Client: This site mixes greasy side chains, including a phenylalanine and a proline on loops, with polar groups and backbone that need hydrogen-bond partners once water is displaced. How does a nanobody satisfy both? The target is a DUF4325 domain-containing protein from Lactobacillaceae.

Target: MTSVILVKDIINDSFSPIGGHQLGKEVVTLLKNKKESIVLNFDSIAPFTTLFFNAMFKDISANYNLHELNRIIKVESLGEVDKDTYYRSLNNATEKQEKDKDANK

Starting nanobody: QVQLVESGGGLVQPRGSLRLSCAASGFTSGLIAMSWYRQAPGKEREMVSTITISNGKTNYSDSVKGRFTISRDNAKNTVYLHMNSLKPEDTAVYYCNAAYDDSMPWGQGTQVTVSS

Consultant: We can take it edit by edit. Every structure and change in binding here is computed, not measured. Numbering runs sequentially along each chain, not by an antibody scheme.

Client: The binder's A99, in CDR3, rests against target F15. Does the A99K variant show enhanced predicted affinity over the parent sequence, meaning the best design so far?

Consultant: No, greatly diminished, and no reliable pose emerges. A long, charged lysine probably cannot fit where a methyl group meets the ring.

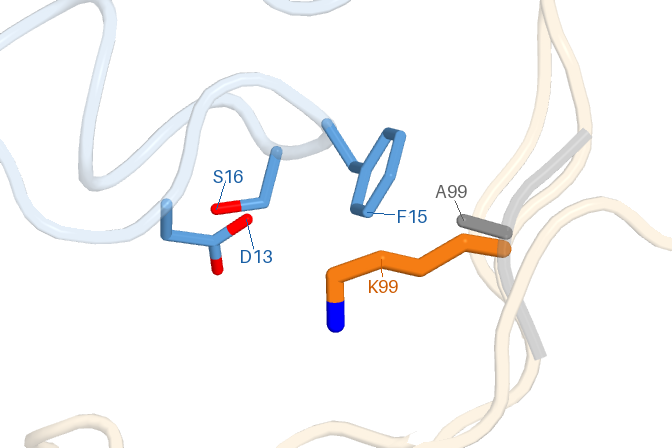
A99K beside target D13, F15 and S16, with the old side chain gray, the new one orange and target residues blue. Throughout, dashed lines are the polar contacts of just the one model drawn; the discussion ignores those that don't recur across predictions.

Client: Binder Y100, also in CDR3, only grazes target T49 and L51. Give me a call on Y100W: keep, cut, or indifferent?

Consultant: Indifferent; predicted binding is flat, so tyrosine stays. Tryptophan skims the same residues, and its larger ring apparently finds nothing more to cover.

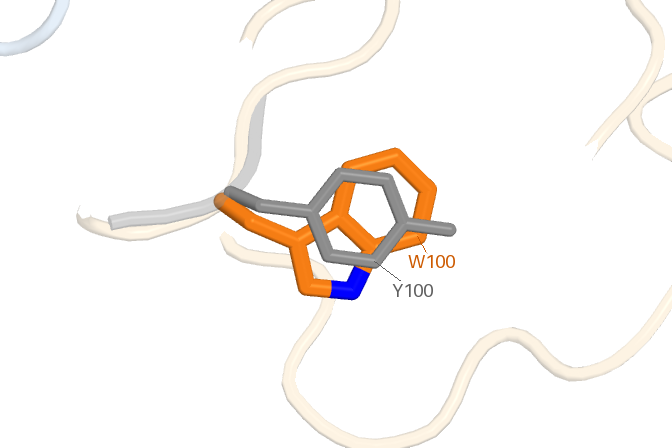
Y100W, with no target residue near enough to draw.

Client: M104 in the binder's CDR3 lies against target F15 and S16. Is M104Y predicted to bind more tightly?

Consultant: No, binding is essentially unchanged, and methionine stays. Tyrosine keeps S16 but exchanges F15 for P17, which looks like an even trade.

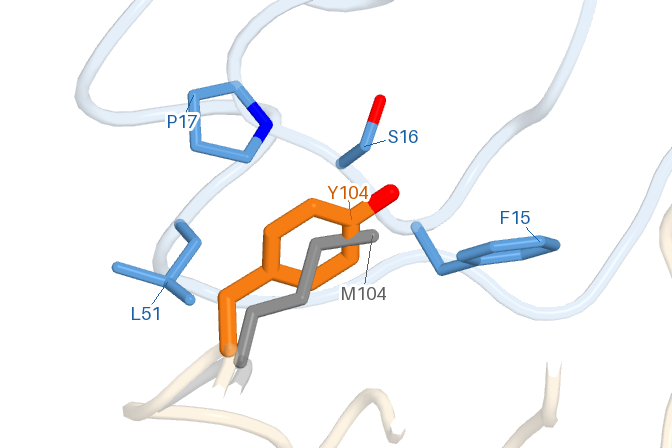
M104Y with target F15, S16, P17 and L51.

Client: The binder's S35, in CDR1, just brushes target F15. Does S35Y favour binding or disfavour it?

Consultant: Disfavours it, by prediction, and the complex has no dependable pose. The space beside F15 is probably too small for another ring.

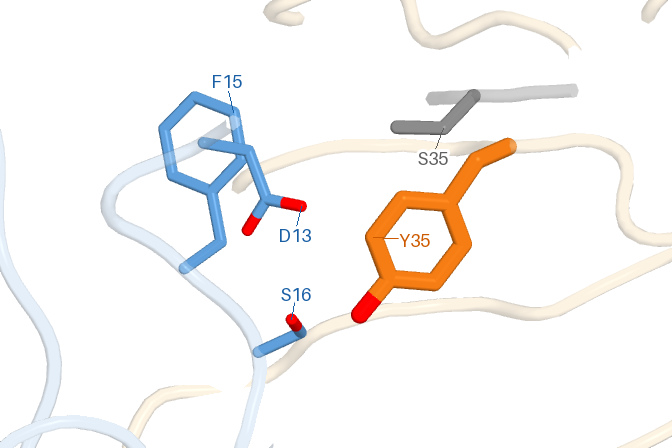
S35Y near target D13, F15 and S16.

Client: Back to binder Y100, on the fringe of target T49 and L51. Does Y100I enhance predicted affinity?

Consultant: No, it is diminished, with the docking left uncertain. Since tryptophan is tolerated, greasiness alone seems insufficient; a branched side chain may support CDR3 less well than a flat ring.

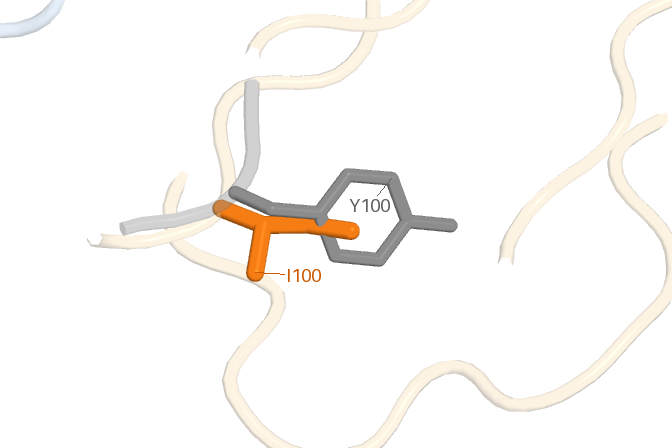
Y100I, with no target residue in drawing range.

Client: And S35N, replacing the binder serine that scarcely reaches target F15: keep, cut, or indifferent?

Consultant: Indifferent; modelled binding is flat, so serine remains. Asparagine fits and now presses on F15, but the cost of burying a polar amide may cancel the benefit.

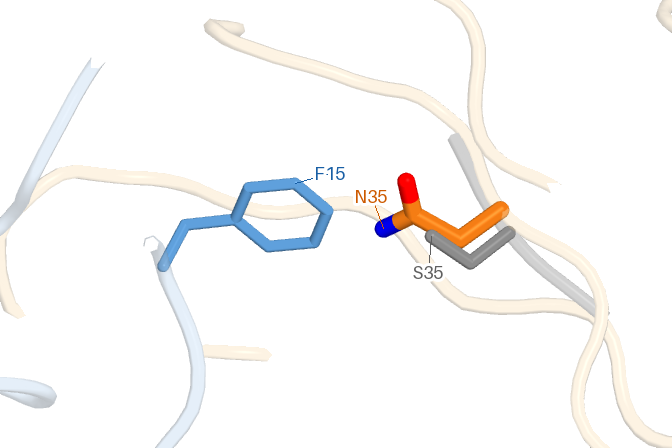
S35N next to target F15.

Client: Binder T52, in CDR2, sits against target P47. Does T52I bind the target more tightly than the parent sequence?

Consultant: Yes, it is predicted to, and T52I is carried forward. Isoleucine touches both P47 and F15, although binder M104 loses its F15 contact. Threonine and isoleucine branch alike, so replacing the hydroxyl with more hydrocarbon plausibly preserves the fit while better covering two nonpolar rings.

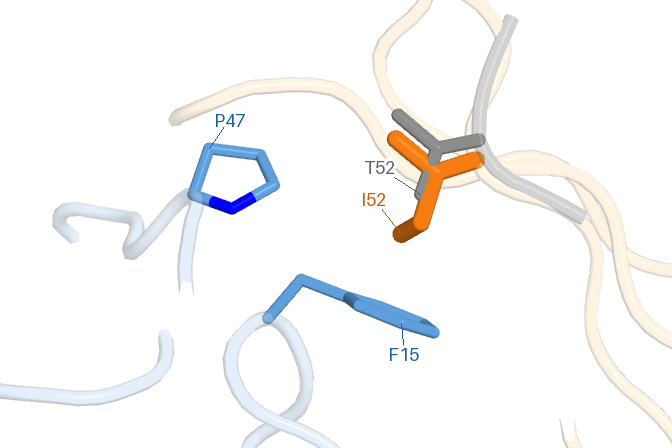
T52I with target F15 and P47.

Client: S103 in the binder's CDR3 has only a glancing contact with target L51. Does S103R favour binding or disfavour it?

Consultant: Neither, the prediction suggests, so serine stays. Arginine meets L51 just as lightly, and its charge probably remains in solvent.

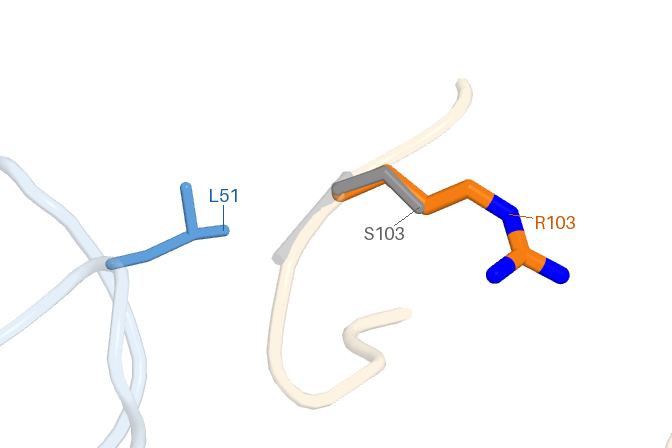
S103R near target L51.

Client: Binder I52 now spans target F15 and P47. Does I52S show enhanced affinity?

Consultant: No, predicted affinity falls sharply, and no convincing pose is found. Serine presumably leaves both rings poorly covered. The order of isoleucine, threonine, then serine follows nonpolar bulk.

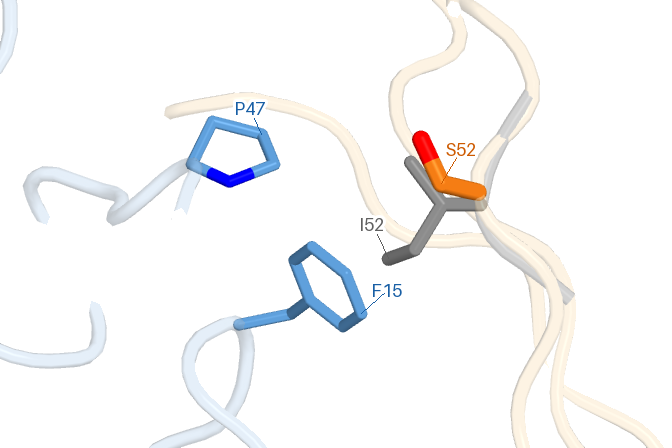
I52S with target F15 and P47.

Client: What is your call on Y100F, where the binder's tyrosine makes only marginal contact with target T49 and L51?

Consultant: Keep; predicted binding improves, and F100 joins I52 in the parent sequence. The contacts remain marginal and don't explain the gain. Perhaps the ring helps shape CDR3 and does so better without its hydroxyl.

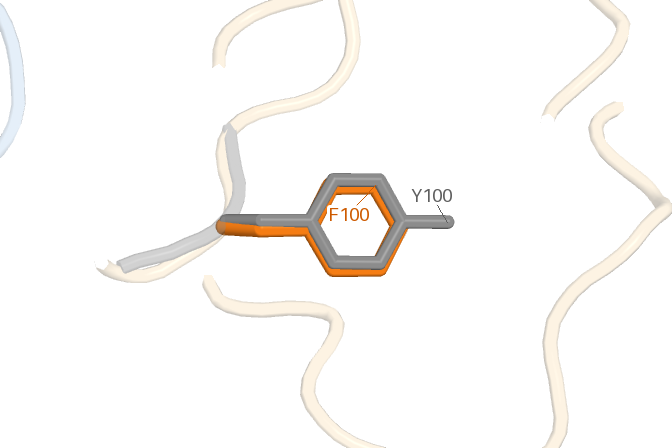
Y100F, with no target residue close enough to show.

Client: Binder A99 still lies against target F15. Does A99M bind more tightly?

Consultant: No; binding is predicted to be much weaker, without a trustworthy pose. Uncharged methionine fares badly just as lysine does, which points to size as the shared problem.

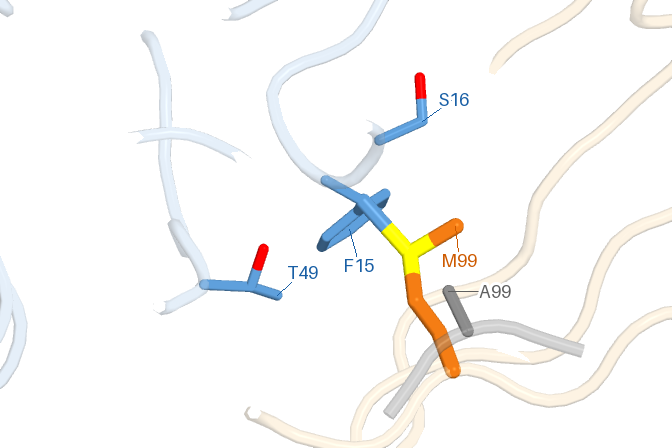
A99M among target F15, S16 and T49.

Client: The binder's N59, in CDR2, hydrogen-bonds to the backbone of target N12. Does N59A favour binding or disfavour it?

Consultant: Strongly disfavours it in the prediction, and the binder's placement becomes unclear. Alanine's side chain cannot make that bond, which may help secure this edge of the parent's interface.

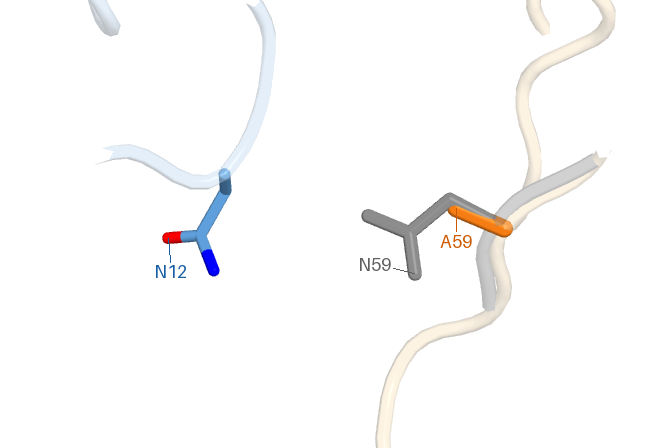
N59A laid onto the earlier design's pose, beside target N12.

Client: A33, in the binder's CDR1, also contacts target F15. Is affinity enhanced by A33P?

Consultant: No, it is predicted to be greatly diminished, with no settled pose. Proline removes a backbone hydrogen-bond donor and restricts the chain's geometry, so it may distort this wall around F15.

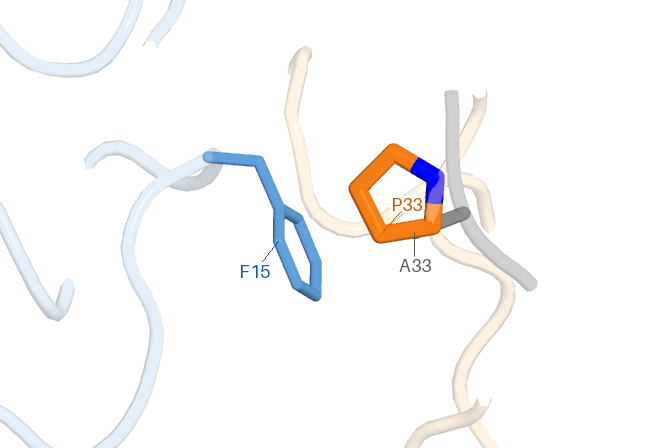
A33P laid onto the earlier design's pose, beside target F15.

Client: Binder D101, in CDR3, makes backbone-to-backbone hydrogen bonds with target T50 and L51. It also lies against that threonine and bonds further to its side chain and backbone. D101Y: keep, cut, or indifferent?

Consultant: Cut; predicted binding worsens greatly. Tyrosine's backbone still bonds to target T50, and its side chain gains packing and a hydrogen bond with target T85. Binder D102 also bonds to target T50, and binder I32 picks up contact with target P47. But the L51 bond and aspartate's side-chain bonds are gone. Target T50 and L51 lie at the start of a helix, where a carboxylate can cap free backbone NH groups, and the new contacts apparently cannot replace that.

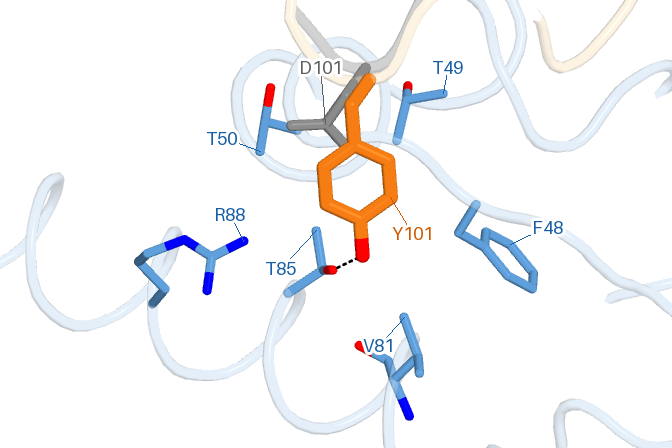
D101Y with target F48, T49, T50, V81, T85 and R88.

Client: Binder F100 is barely within reach of target T49 and L51. Does F100E bind more tightly?

Consultant: No; predicted binding is weaker. Glutamate has the same faint contacts, so they offer no explanation. Like isoleucine, it lacks the aromatic ring that this position seems to prefer.

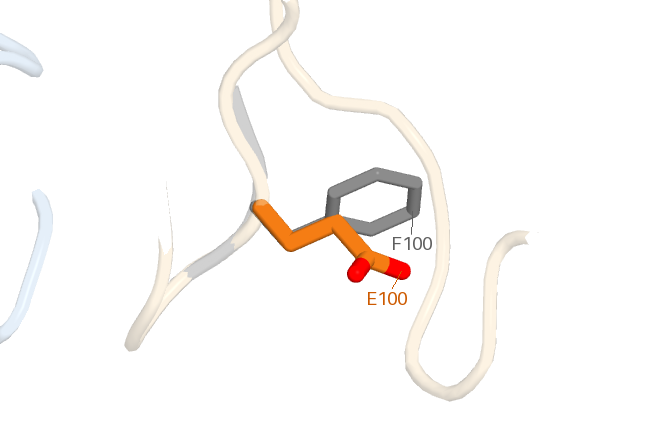
F100E, with no target residue near enough to appear.

Client: The binder's own T50, in CDR2, rests on target F15. Does T50F favour binding or disfavour it?

Consultant: Favours it, according to the prediction, and it is kept. Phenylalanine lies against target D13 as well as F15, probably enclosing the target's ring more fully. Binder N59 loses its bond to target N12, so that bond appears dispensable with this added packing, although N59A is untested alongside F50.

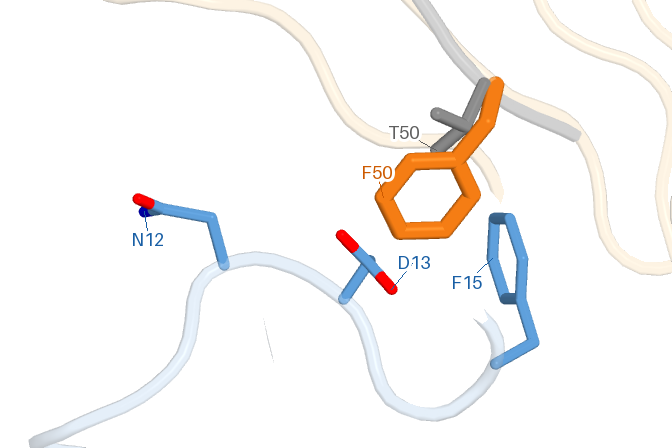
T50F with target N12, D13 and F15.

Client: Which design comes out best overall?

Consultant: T50F/T52I/Y100F. It is predicted to bind far better than the start, and its interface is modelled with confidence.

Final sequence: QVQLVESGGGLVQPRGSLRLSCAASGFTSGLIAMSWYRQAPGKEREMVSFIIISNGKTNYSDSVKGRFTISRDNAKNTVYLHMNSLKPEDTAVYYCNAAFDDSMPWGQGTQVTVSS

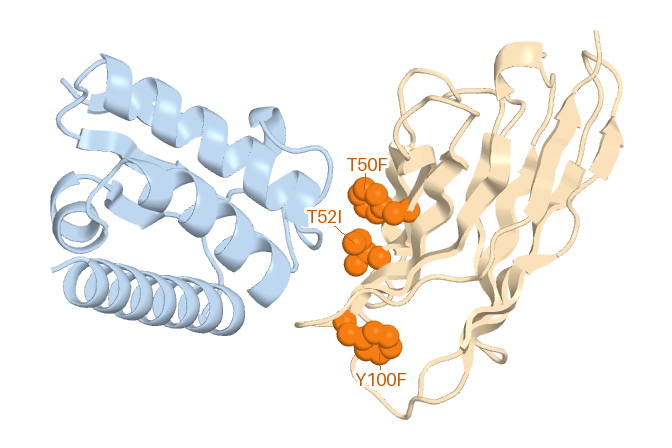
The final complex, with the target pale blue, the binder pale orange and the side chains that differ from the start as orange spheres.

Client: So what does this target want from a binder?

Consultant: The predictions favour a close-fitting nonpolar pocket around target F15, lined by binder A33, M47, F50, I52, A99 and M104. Bulk pays at particular places: an aromatic at binder position 50, and a branched hydrophobe at 52, which shares target P47 with binder I32. Alanine suits binder positions 33 and 99, and a modest side chain suits 35.

They also favour aspartate at binder 101 as a polar anchor to target T50 and L51, and phenylalanine at binder 100 despite its slight contact. The edits at binder 103 and 104 make little predicted difference. Avoid long side chains at 99, a large ring at 35 or 101, proline at 33, serine at 52 and non-aromatic residues at 100, and be wary of trimming N59 to alanine.